A binder for the sulfate adenylyltransferase subunit 1 domain protein of Mycobacteroides abscessus faced a mixed chemical problem at this site. The target's strands offered a largely hydrophobic surface, while the surrounding loops presented charged side chains and free backbone groups. The binder had to cover the nonpolar surface and still accommodate its polar border.

Target sequence: MDASRGDLIASLDVPDPVSELDGTVCWLADKPLKAGARLLLKHGTRTVPAIIGALVERFDEQNLSADPAPESLELNDIGQISIRLAEAISVDEYVDDRTAGSFLLIDPSSGNTLAAGLVGNALRAVELNRA

Starting design, a 66-residue minibinder with two helices: SKKLLRFFFANFKKSMKKFRKWVLKKEKKAKNEEEREEVEEEIQEEFIELVEEFIKLFKEYKKEEQ

Predicted complex (target, then binder):
């Protein structure tokens, strides 16, 4: 077993893929998003099965707040979610690379786009970038 | 003031509704996988632009509130 030099070079040049990510999404579907939803995540040319793990926050425009642990994301809601992927992918946070840090959530049955999203936490990044 | 902020978010909400309608229209026209991928790229680009415009306007609102 001689995997020394080639394996080392590949390891140093390849970012570690992730099988879980956090994202800020805008929900575009009439059907509400709930935790445990099974859908597809499209990032770049990759489309992989995904499960929504948690609904972390929902933006409340009336109070200008991020309300924790919503029961759902409804049409046009902006929210923070956690996502578990069936296959690991290489992503960047949106603040570091706008294109590599964006994704779509796709309905596996219709192929329609359920959400547009940004890797990381855009609600917190806005607050951090204020100063 | 809260009145100005509500006006700002009402306009942003209208933009998101238009974005959704545009997405539905573009997806309906896609006839194959290649066209679907092109539409998906356009959706991502348009969403990024909307988010950046929202962040810019929100920062301007926060500065005026002080």
């Amino acid at each position: 077993m001689d995997a020394s030099r080639g394996d080392l070079i590949a390891s140093l040049d390849v970012p570690d893929p992730v099988s879980e990510l956090d994202g800020t999404v805008c929900w575009l579907a009439d059907k509400p998003l709930k935790a445990g939803a099974r859908l597809l995540l499209k990032h770049g040319t990759r489309t992989v099965p995904a499960i929504i793990g948690a609904l972390v926050e929902r933006f409340d425009e009336q109070n200008l707040s991020a309300d924790p642990a919503p029961e759902s994301l409804e049409l046009n809601d902006i929210g923070q979610i956690s996502i578990r992927l069936a296959e690991a992918i290489s992503v960047d946070e949106y603040v570091d690379d706008r294109t590599a840090g964006s994704f779509l959530l796709i309905d596996p049955s219709s192929g329609n786009t359920l959400a547009a999203g940004l890797v990381g936490n855009a609600l917190r990044a806005v607050e951090l970038n204020r100063a | 003031s809260k009145k100005l902020l509500r006006f700002f978010f009402a306009n942003f909400k209208k933009s998101m509704k238009k974005f959704r309608k545009w997405v539905l229209k573009k997806e309906k026209k896609a006839k194959n996988e290649e066209e679907r991928e092109e539409v998906e790229e356009e959706i991502q680009e348009e969403f990024i632009e909307l988010v950046e415009e929202f962040i810019k306007l929100f920062k301007e609102y926060k500065k005026e509130e002080q």

Every structure and binding change described here was predicted by a computational model that judged the interfaces, and none was measured.

At the start, the binder's first helix ran from target L64 and F59, past I78 and L28, to T113. The second returned across target K42, L104 and L118 to Y94 and V126. Each variant carried edits to the binder and was compared with the parent, the best design up to that point.

K17N+V23I+E52Q+I55N ranked lower than the starting design. Binder E52 had hydrogen-bonded to target Y94, whereas Q52 rested against R98. I55 had packed against target V126, but the polar N55 only grazed Y94, A122 and L123. Positions 17 and 23 stayed marginal, and binder R20 lost its salt bridge to target D30 and its hydrogen bond to the L28 backbone. The cost could not be assigned to any one edit.

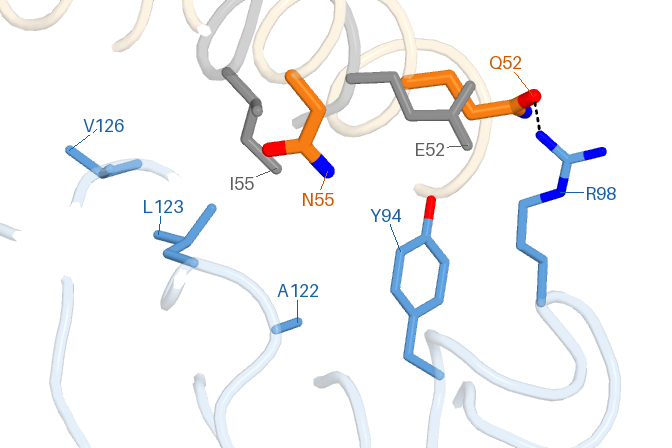
E52Q and I55N near target Y94, R98, A122, L123 and V126, with old side chains in gray, new ones in orange and target residues in blue. Each close-up shows one of several predicted models, with close polar atoms joined by dashes; the description keeps to bonds found in a majority of the models.

E27R ranked far lower. The glutamate had sat against target N112 and T113, hydrogen-bonding to both the side chain and the backbone of T113. Arginine hardly reached either residue, and binder R20 and R36 lost their hydrogen bonds to the target backbone. A long hydrogen-bond donor was probably a poor substitute for a compact acceptor.

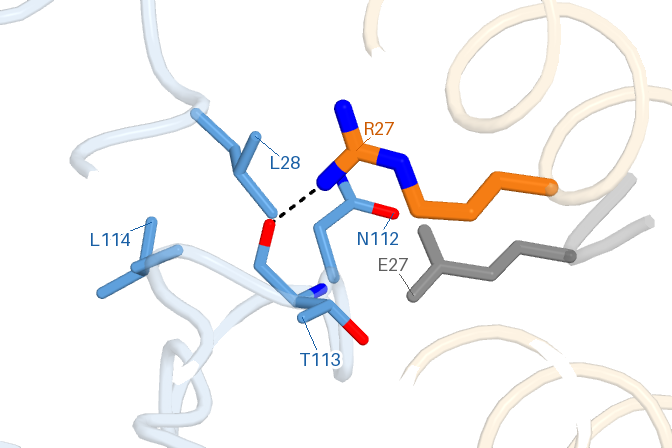
E27R with target L28, N112, T113 and L114.

F54L left the ranking about where it was. Neither side chain kept steady contact with the target. Elsewhere, binder F9 gained target I78 and L123 while it and L5 let go of L64, among other shifts that apparently balanced out. The edit was not kept.

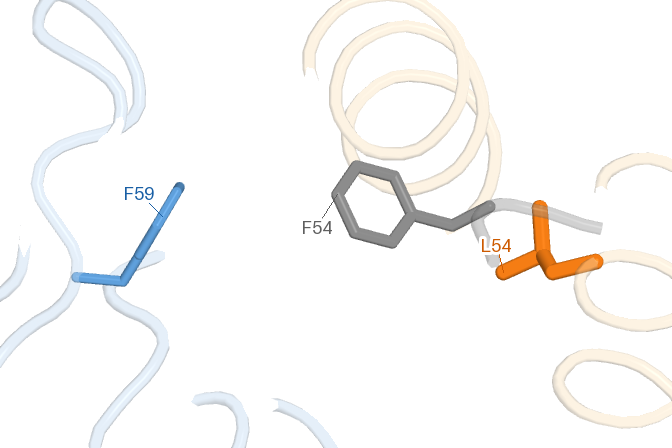
F54L beside target F59.

With E27L, the design ranked lower. Leucine has no polar group to continue the hydrogen bonds to target T113, and it only brushed that residue. No other contacts changed, which pointed to the lost glutamate interactions as the cause.

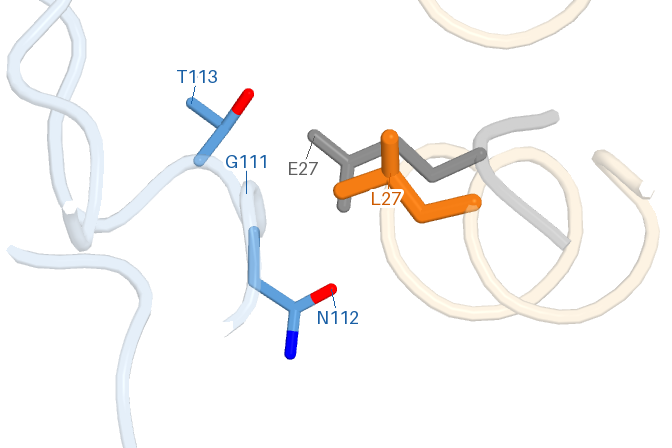
E27L with target G111, N112 and T113.

E27Y ranked far below the parent. Tyrosine still lay against target T113 and hydrogen-bonded to its side chain, but the backbone hydrogen bond and the N112 contact were gone. Arginine, leucine and tyrosine had all lost that backbone bond, suggesting that the carboxylate's fit to this loop mattered. The contacts did not explain why tyrosine cost more than leucine.

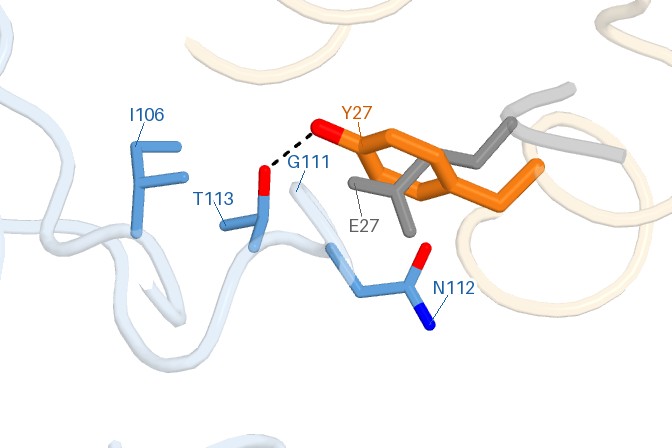
E27Y with target I106, G111, N112 and T113.

F47V ranked lower. The phenyl ring had spanned target C26, A116, G117 and L118 on the strands. Valine reached only L104 and A116, probably leaving part of this hydrophobic surface uncovered. Binder E27 also lost its packing against target T113, and F58 drew away from target V126.

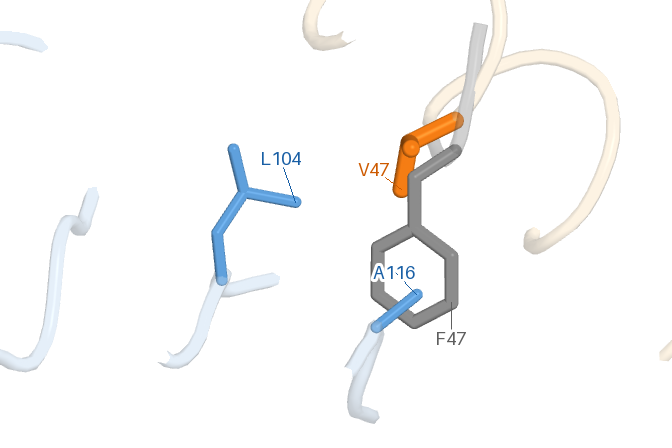
F47V near target L104 and A116, with the old binder laid onto the new pose.

Q44L ranked higher and became the parent. Glutamine had touched only target L104, whereas leucine lay across S102, F103 and L104. A nonpolar side chain likely suited this strand because it could cover more of it without burying an amide that had no hydrogen-bond partner on the target. Farther along, binder K62 came against target N129.

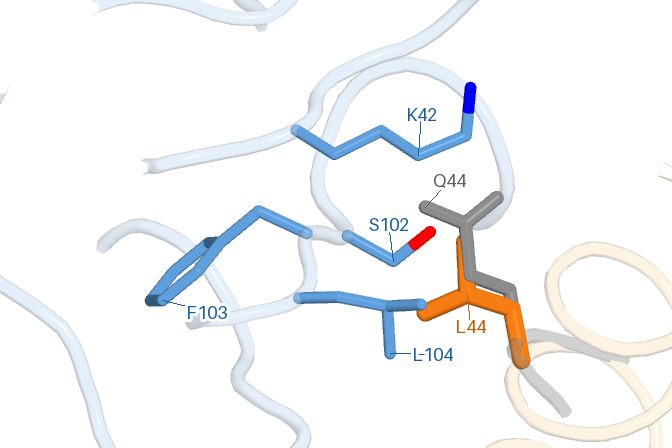
Q44L with target K42, S102, F103 and L104.

K13E+F47W ranked level with the new parent and was set aside. Tryptophan kept the contacts with target A116, G117 and L118 and added a hydrogen bond to the G117 backbone. At position 13, a lysine that scarcely met target E61 in this parent became a negative charge close to it. A gain and a repulsion may have cancelled, or both edits may have mattered little.

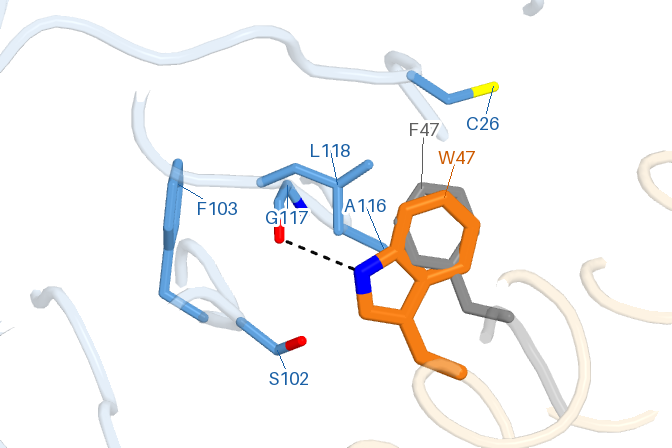
F47W with target C26, S102, F103, A116, G117 and L118.

The variant K17E+V51I+F54V+K59F ranked lower. Binder V51 had touched target Y94 and L118, and the larger isoleucine kept only L118. The new phenylalanine at binder position 59 reached target V126, while positions 17 and 54 still made little or no contact. Binder K62 lost target N129, but I55 and F58 gained packing, so the contacts gave no clear explanation.

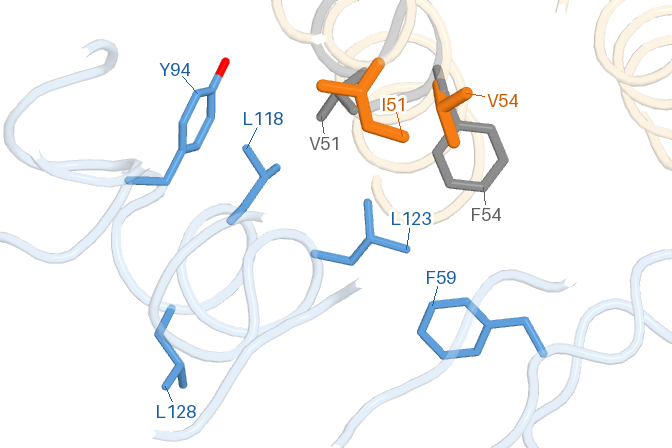
V51I and F54V with target F59, Y94, L118, L123 and L128.

E52D ranked above the parent and was carried forward with Q44L. Glutamate had engaged both target Y94 and R98. The shorter aspartate gave up Y94 but kept the packing and salt bridge with R98, and Y94 now hydrogen-bonded to the backbone of binder I48. Shortening the side chain while keeping its charge may have let the helix settle more favorably. Binder F9 and K17 also gained contact with target L128 and N76, respectively.

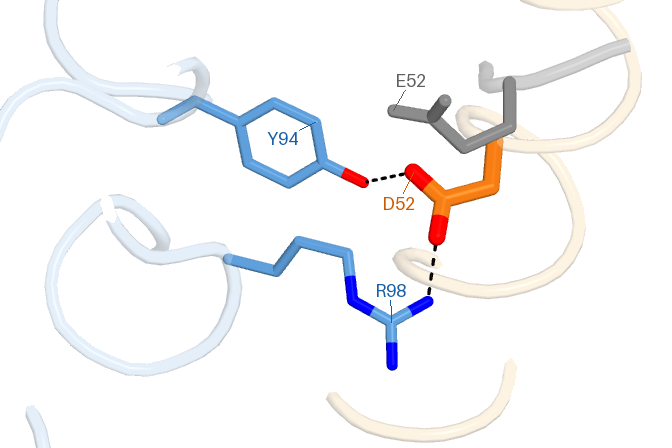
E52D with target Y94 and R98.

M16L made no appreciable difference to the ranking, and the parent stayed. Leucine kept methionine's contact with target C26 and added I78. Against that, binder F9 and F54 lost target L128, and V51 lost target L123. Either hydrophobic side chain seemed acceptable here.

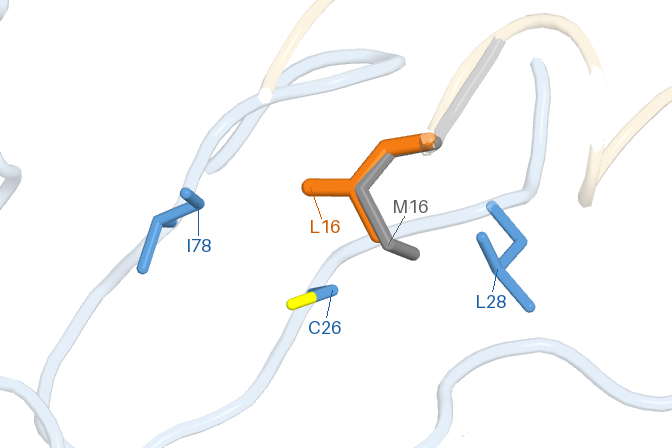
M16L with target C26, L28 and I78.

I48Y+D52L ranked far lower. Binder I48 had nestled among target Y94, R98 and S102, and D52 had paired with R98, but neither replacement held any lasting contact. The salt bridge from binder E49 to target R98 disappeared as well. This stretch of helix had apparently come away from the target, although the share of each edit was unresolved.

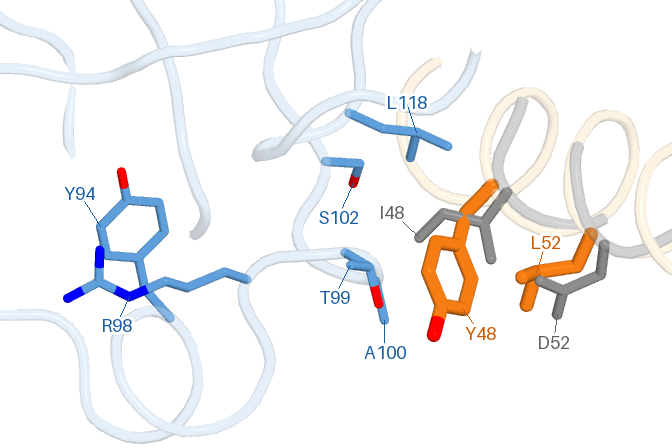
I48Y and D52L with target Y94, R98, T99, A100, S102 and L118.

F9Y+E40R ranked higher, and both edits entered the parent. Binder F9 had packed against target F59, L64 and L128. Tyrosine lay against E61, A125 and L128 and hydrogen-bonded to the backbone of L123 and A125, which a ring without a hydroxyl could not do. At position 40, arginine kept the packing with target K42, L104 and I106, and exchanged the K42 salt bridge for a hydrogen bond to the G111 backbone. Both edits thus found backbone partners, and either could have supplied the gain.

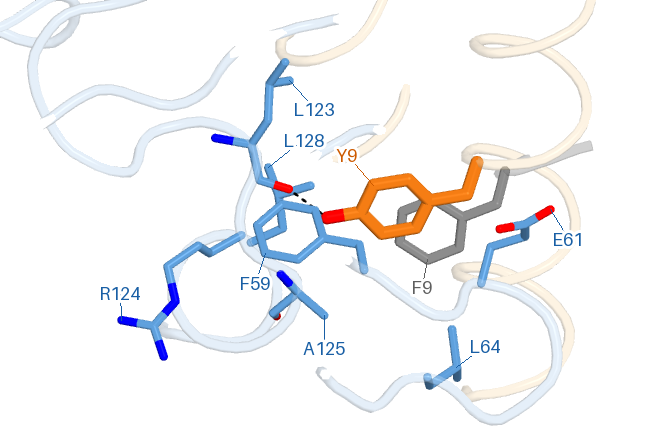
F9Y with target F59, E61, L64, L123, A125 and L128.

L5F+K13M+I48Y+V51I ranked below that parent. Binder F5 gained target F59 and kept L64, but gave up A125 and L128. Methionine at 13 lost the lysine's salt bridge to target E61 and its hydrogen bond to the N76 backbone, and I51 again lacked the contact with target Y94. Binder Y48 was well engaged this time, hydrogen-bonding to target S102 and the backbone of R98 and T99, but Y9 lost its bonds to the target backbone. The losses, mostly along the first helix, plausibly outweighed the new bonds.

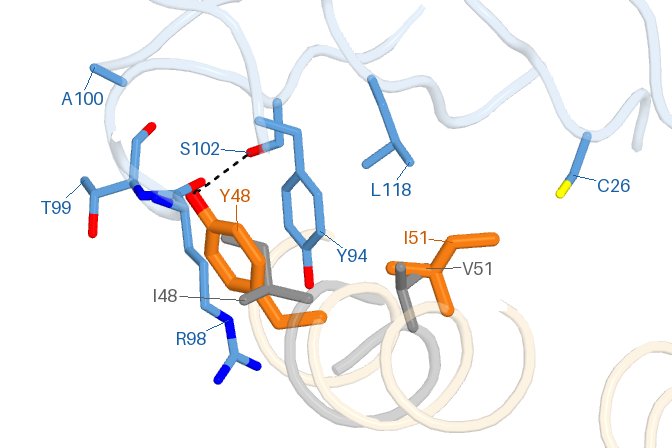
I48Y and V51I with target C26, Y94, R98, T99, S102 and L118.

K62N ranked about the same and was not retained. The lysine had touched target N129 and hydrogen-bonded to its backbone, while asparagine made no stable contact. This interaction near the ends of both chains appeared to contribute little.

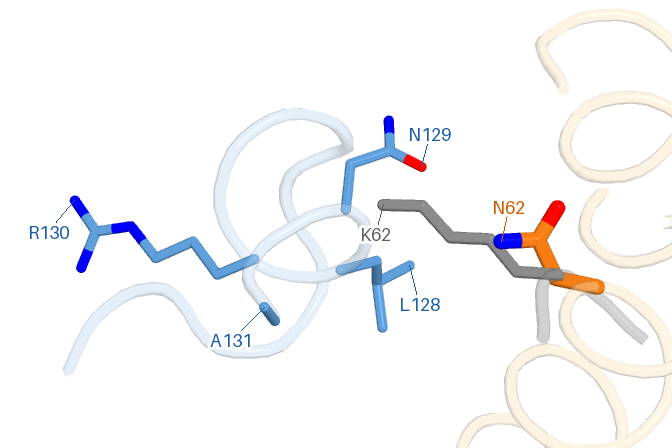
K62N with target L128, N129, R130 and A131.

After F7R the ranking was essentially unchanged, and the parent was kept. Neither residue engaged the target, which probably explained why so large a chemical change was tolerated. Some contacts lapsed elsewhere, including the salt bridge between binder E49 and target R98, without evident cost.

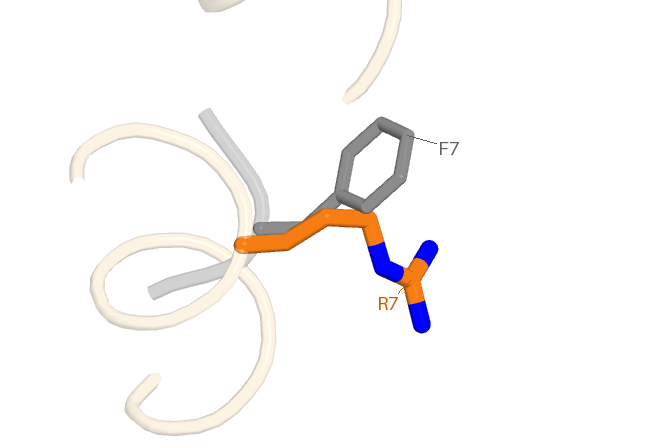
F7R, with no target residue close enough to be drawn.

K59E ranked on a par with the parent and was not adopted. Binder position 59 had no regular target partner with either charge. Binder K62 lost its hydrogen bond to target N129 and E49 its salt bridge to target R98, which again suggested that both were dispensable.

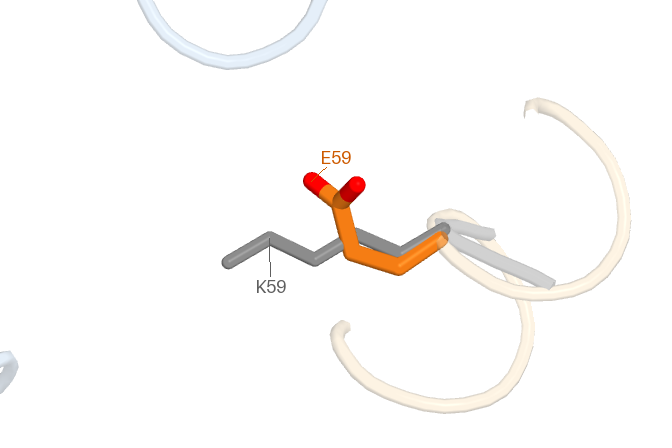
K59E, with no target residue near enough to be shown.

R40D ranked lower. Aspartate still touched target K42 and L104, but it missed I106 and the G111 backbone, and formed no salt bridge with K42 despite its charge. Binder L44 also lost target K42, and Y9 lost target A125. Reach seemed to matter at position 40, since both glutamate and arginine had extended to I106. The result favored arginine over aspartate but did not show that the earlier E40R had helped by itself.

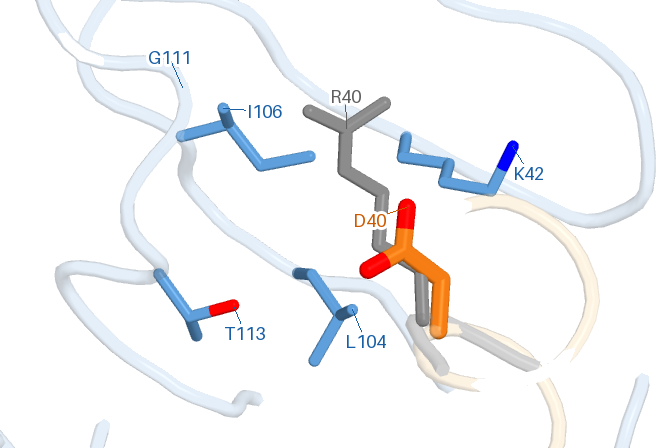
R40D with target K42, L104, I106, G111 and T113.

K13F+M16L+E42R+F58V ranked higher and replaced the parent. Phenylalanine at 13 gave up the lysine's polar bonds to target E61 and N76 and packed against F59, E61 and I78. Binder L16 again added target I78 to C26, V58 kept the contact with target L128, and binder position 42 stayed off the interface. Elsewhere, binder I55 gained target A122 and L123, and Q66 bonded to the target's A131 backbone, while Y9 lost its bond to target L123. Fuller hydrophobic cover around target F59 and I78 was a plausible reason for the gain. Only M16L had been tried alone, with little effect on an earlier parent, so no single edit could be credited.

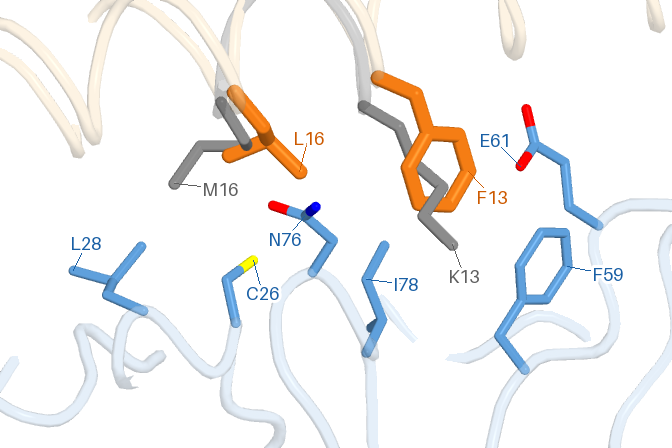
K13F and M16L with target C26, L28, F59, E61, N76 and I78.

This variant was the best design overall. It carried F9Y+K13F+M16L+E40R+E42R+Q44L+E52D+F58V, ranked far higher than the start, and had a confidently predicted interface.

Final sequence: SKKLLRFFYANFFKSLKKFRKWVLKKEKKAKNEEEREEVRERILEEFIELVDEFIKLVKEYKKEEQ

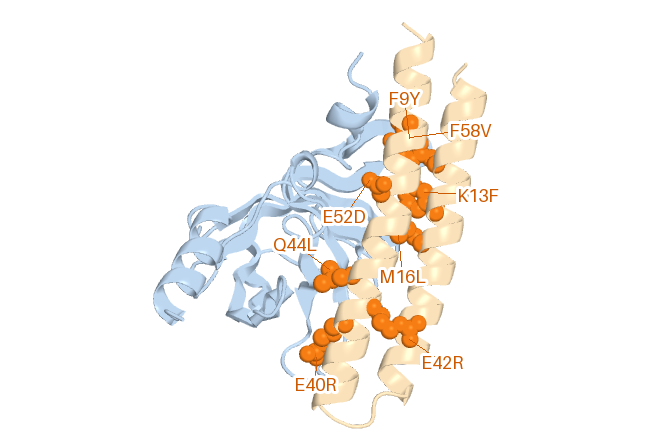
The whole final complex, with the target in pale blue, the binder in pale orange and the side chains that differ from the start as orange spheres.

The predictions favored a binder that laid a continuous hydrophobic face over the target's strands. The clearest evidence was for leucine at binder position 44, across target S102 to L104, and a large aromatic ring at 47, over target C26 and A116 to L118. Binder F12, F13 and either leucine or methionine at 16 extended that face around target I78 and C26, with an aromatic residue at 9 beside target F59 and L64. On the second helix, I48 and V51 met target Y94, and I55 met target L123 and L128. Positions 9, 13, 48, 51 and 55 were edited only in combinations, and 12 never was, so those preferences were less certain. The backbone hydrogen bonds first seen for Y9 were also absent from the final model.

Around that face, the predictions favored polar side chains of suitable length. These were glutamate at binder position 27 for target T113, a long residue such as arginine at 40 to reach target I106 and G111, and aspartate at 52 for target R98, with a hydrogen bond to Y94 as well in the final model. Binder R20, never edited, held target D30 and the L28 backbone. Single edits at binder positions 7, 54, 59 and 62 made little difference to predicted binding. The changes to avoid were replacing E27, shrinking F47 to valine, shortening R40 to aspartate, and, on the evidence of combined edits, removing the negative charge at 52 or enlarging the side chains at 48 and 51.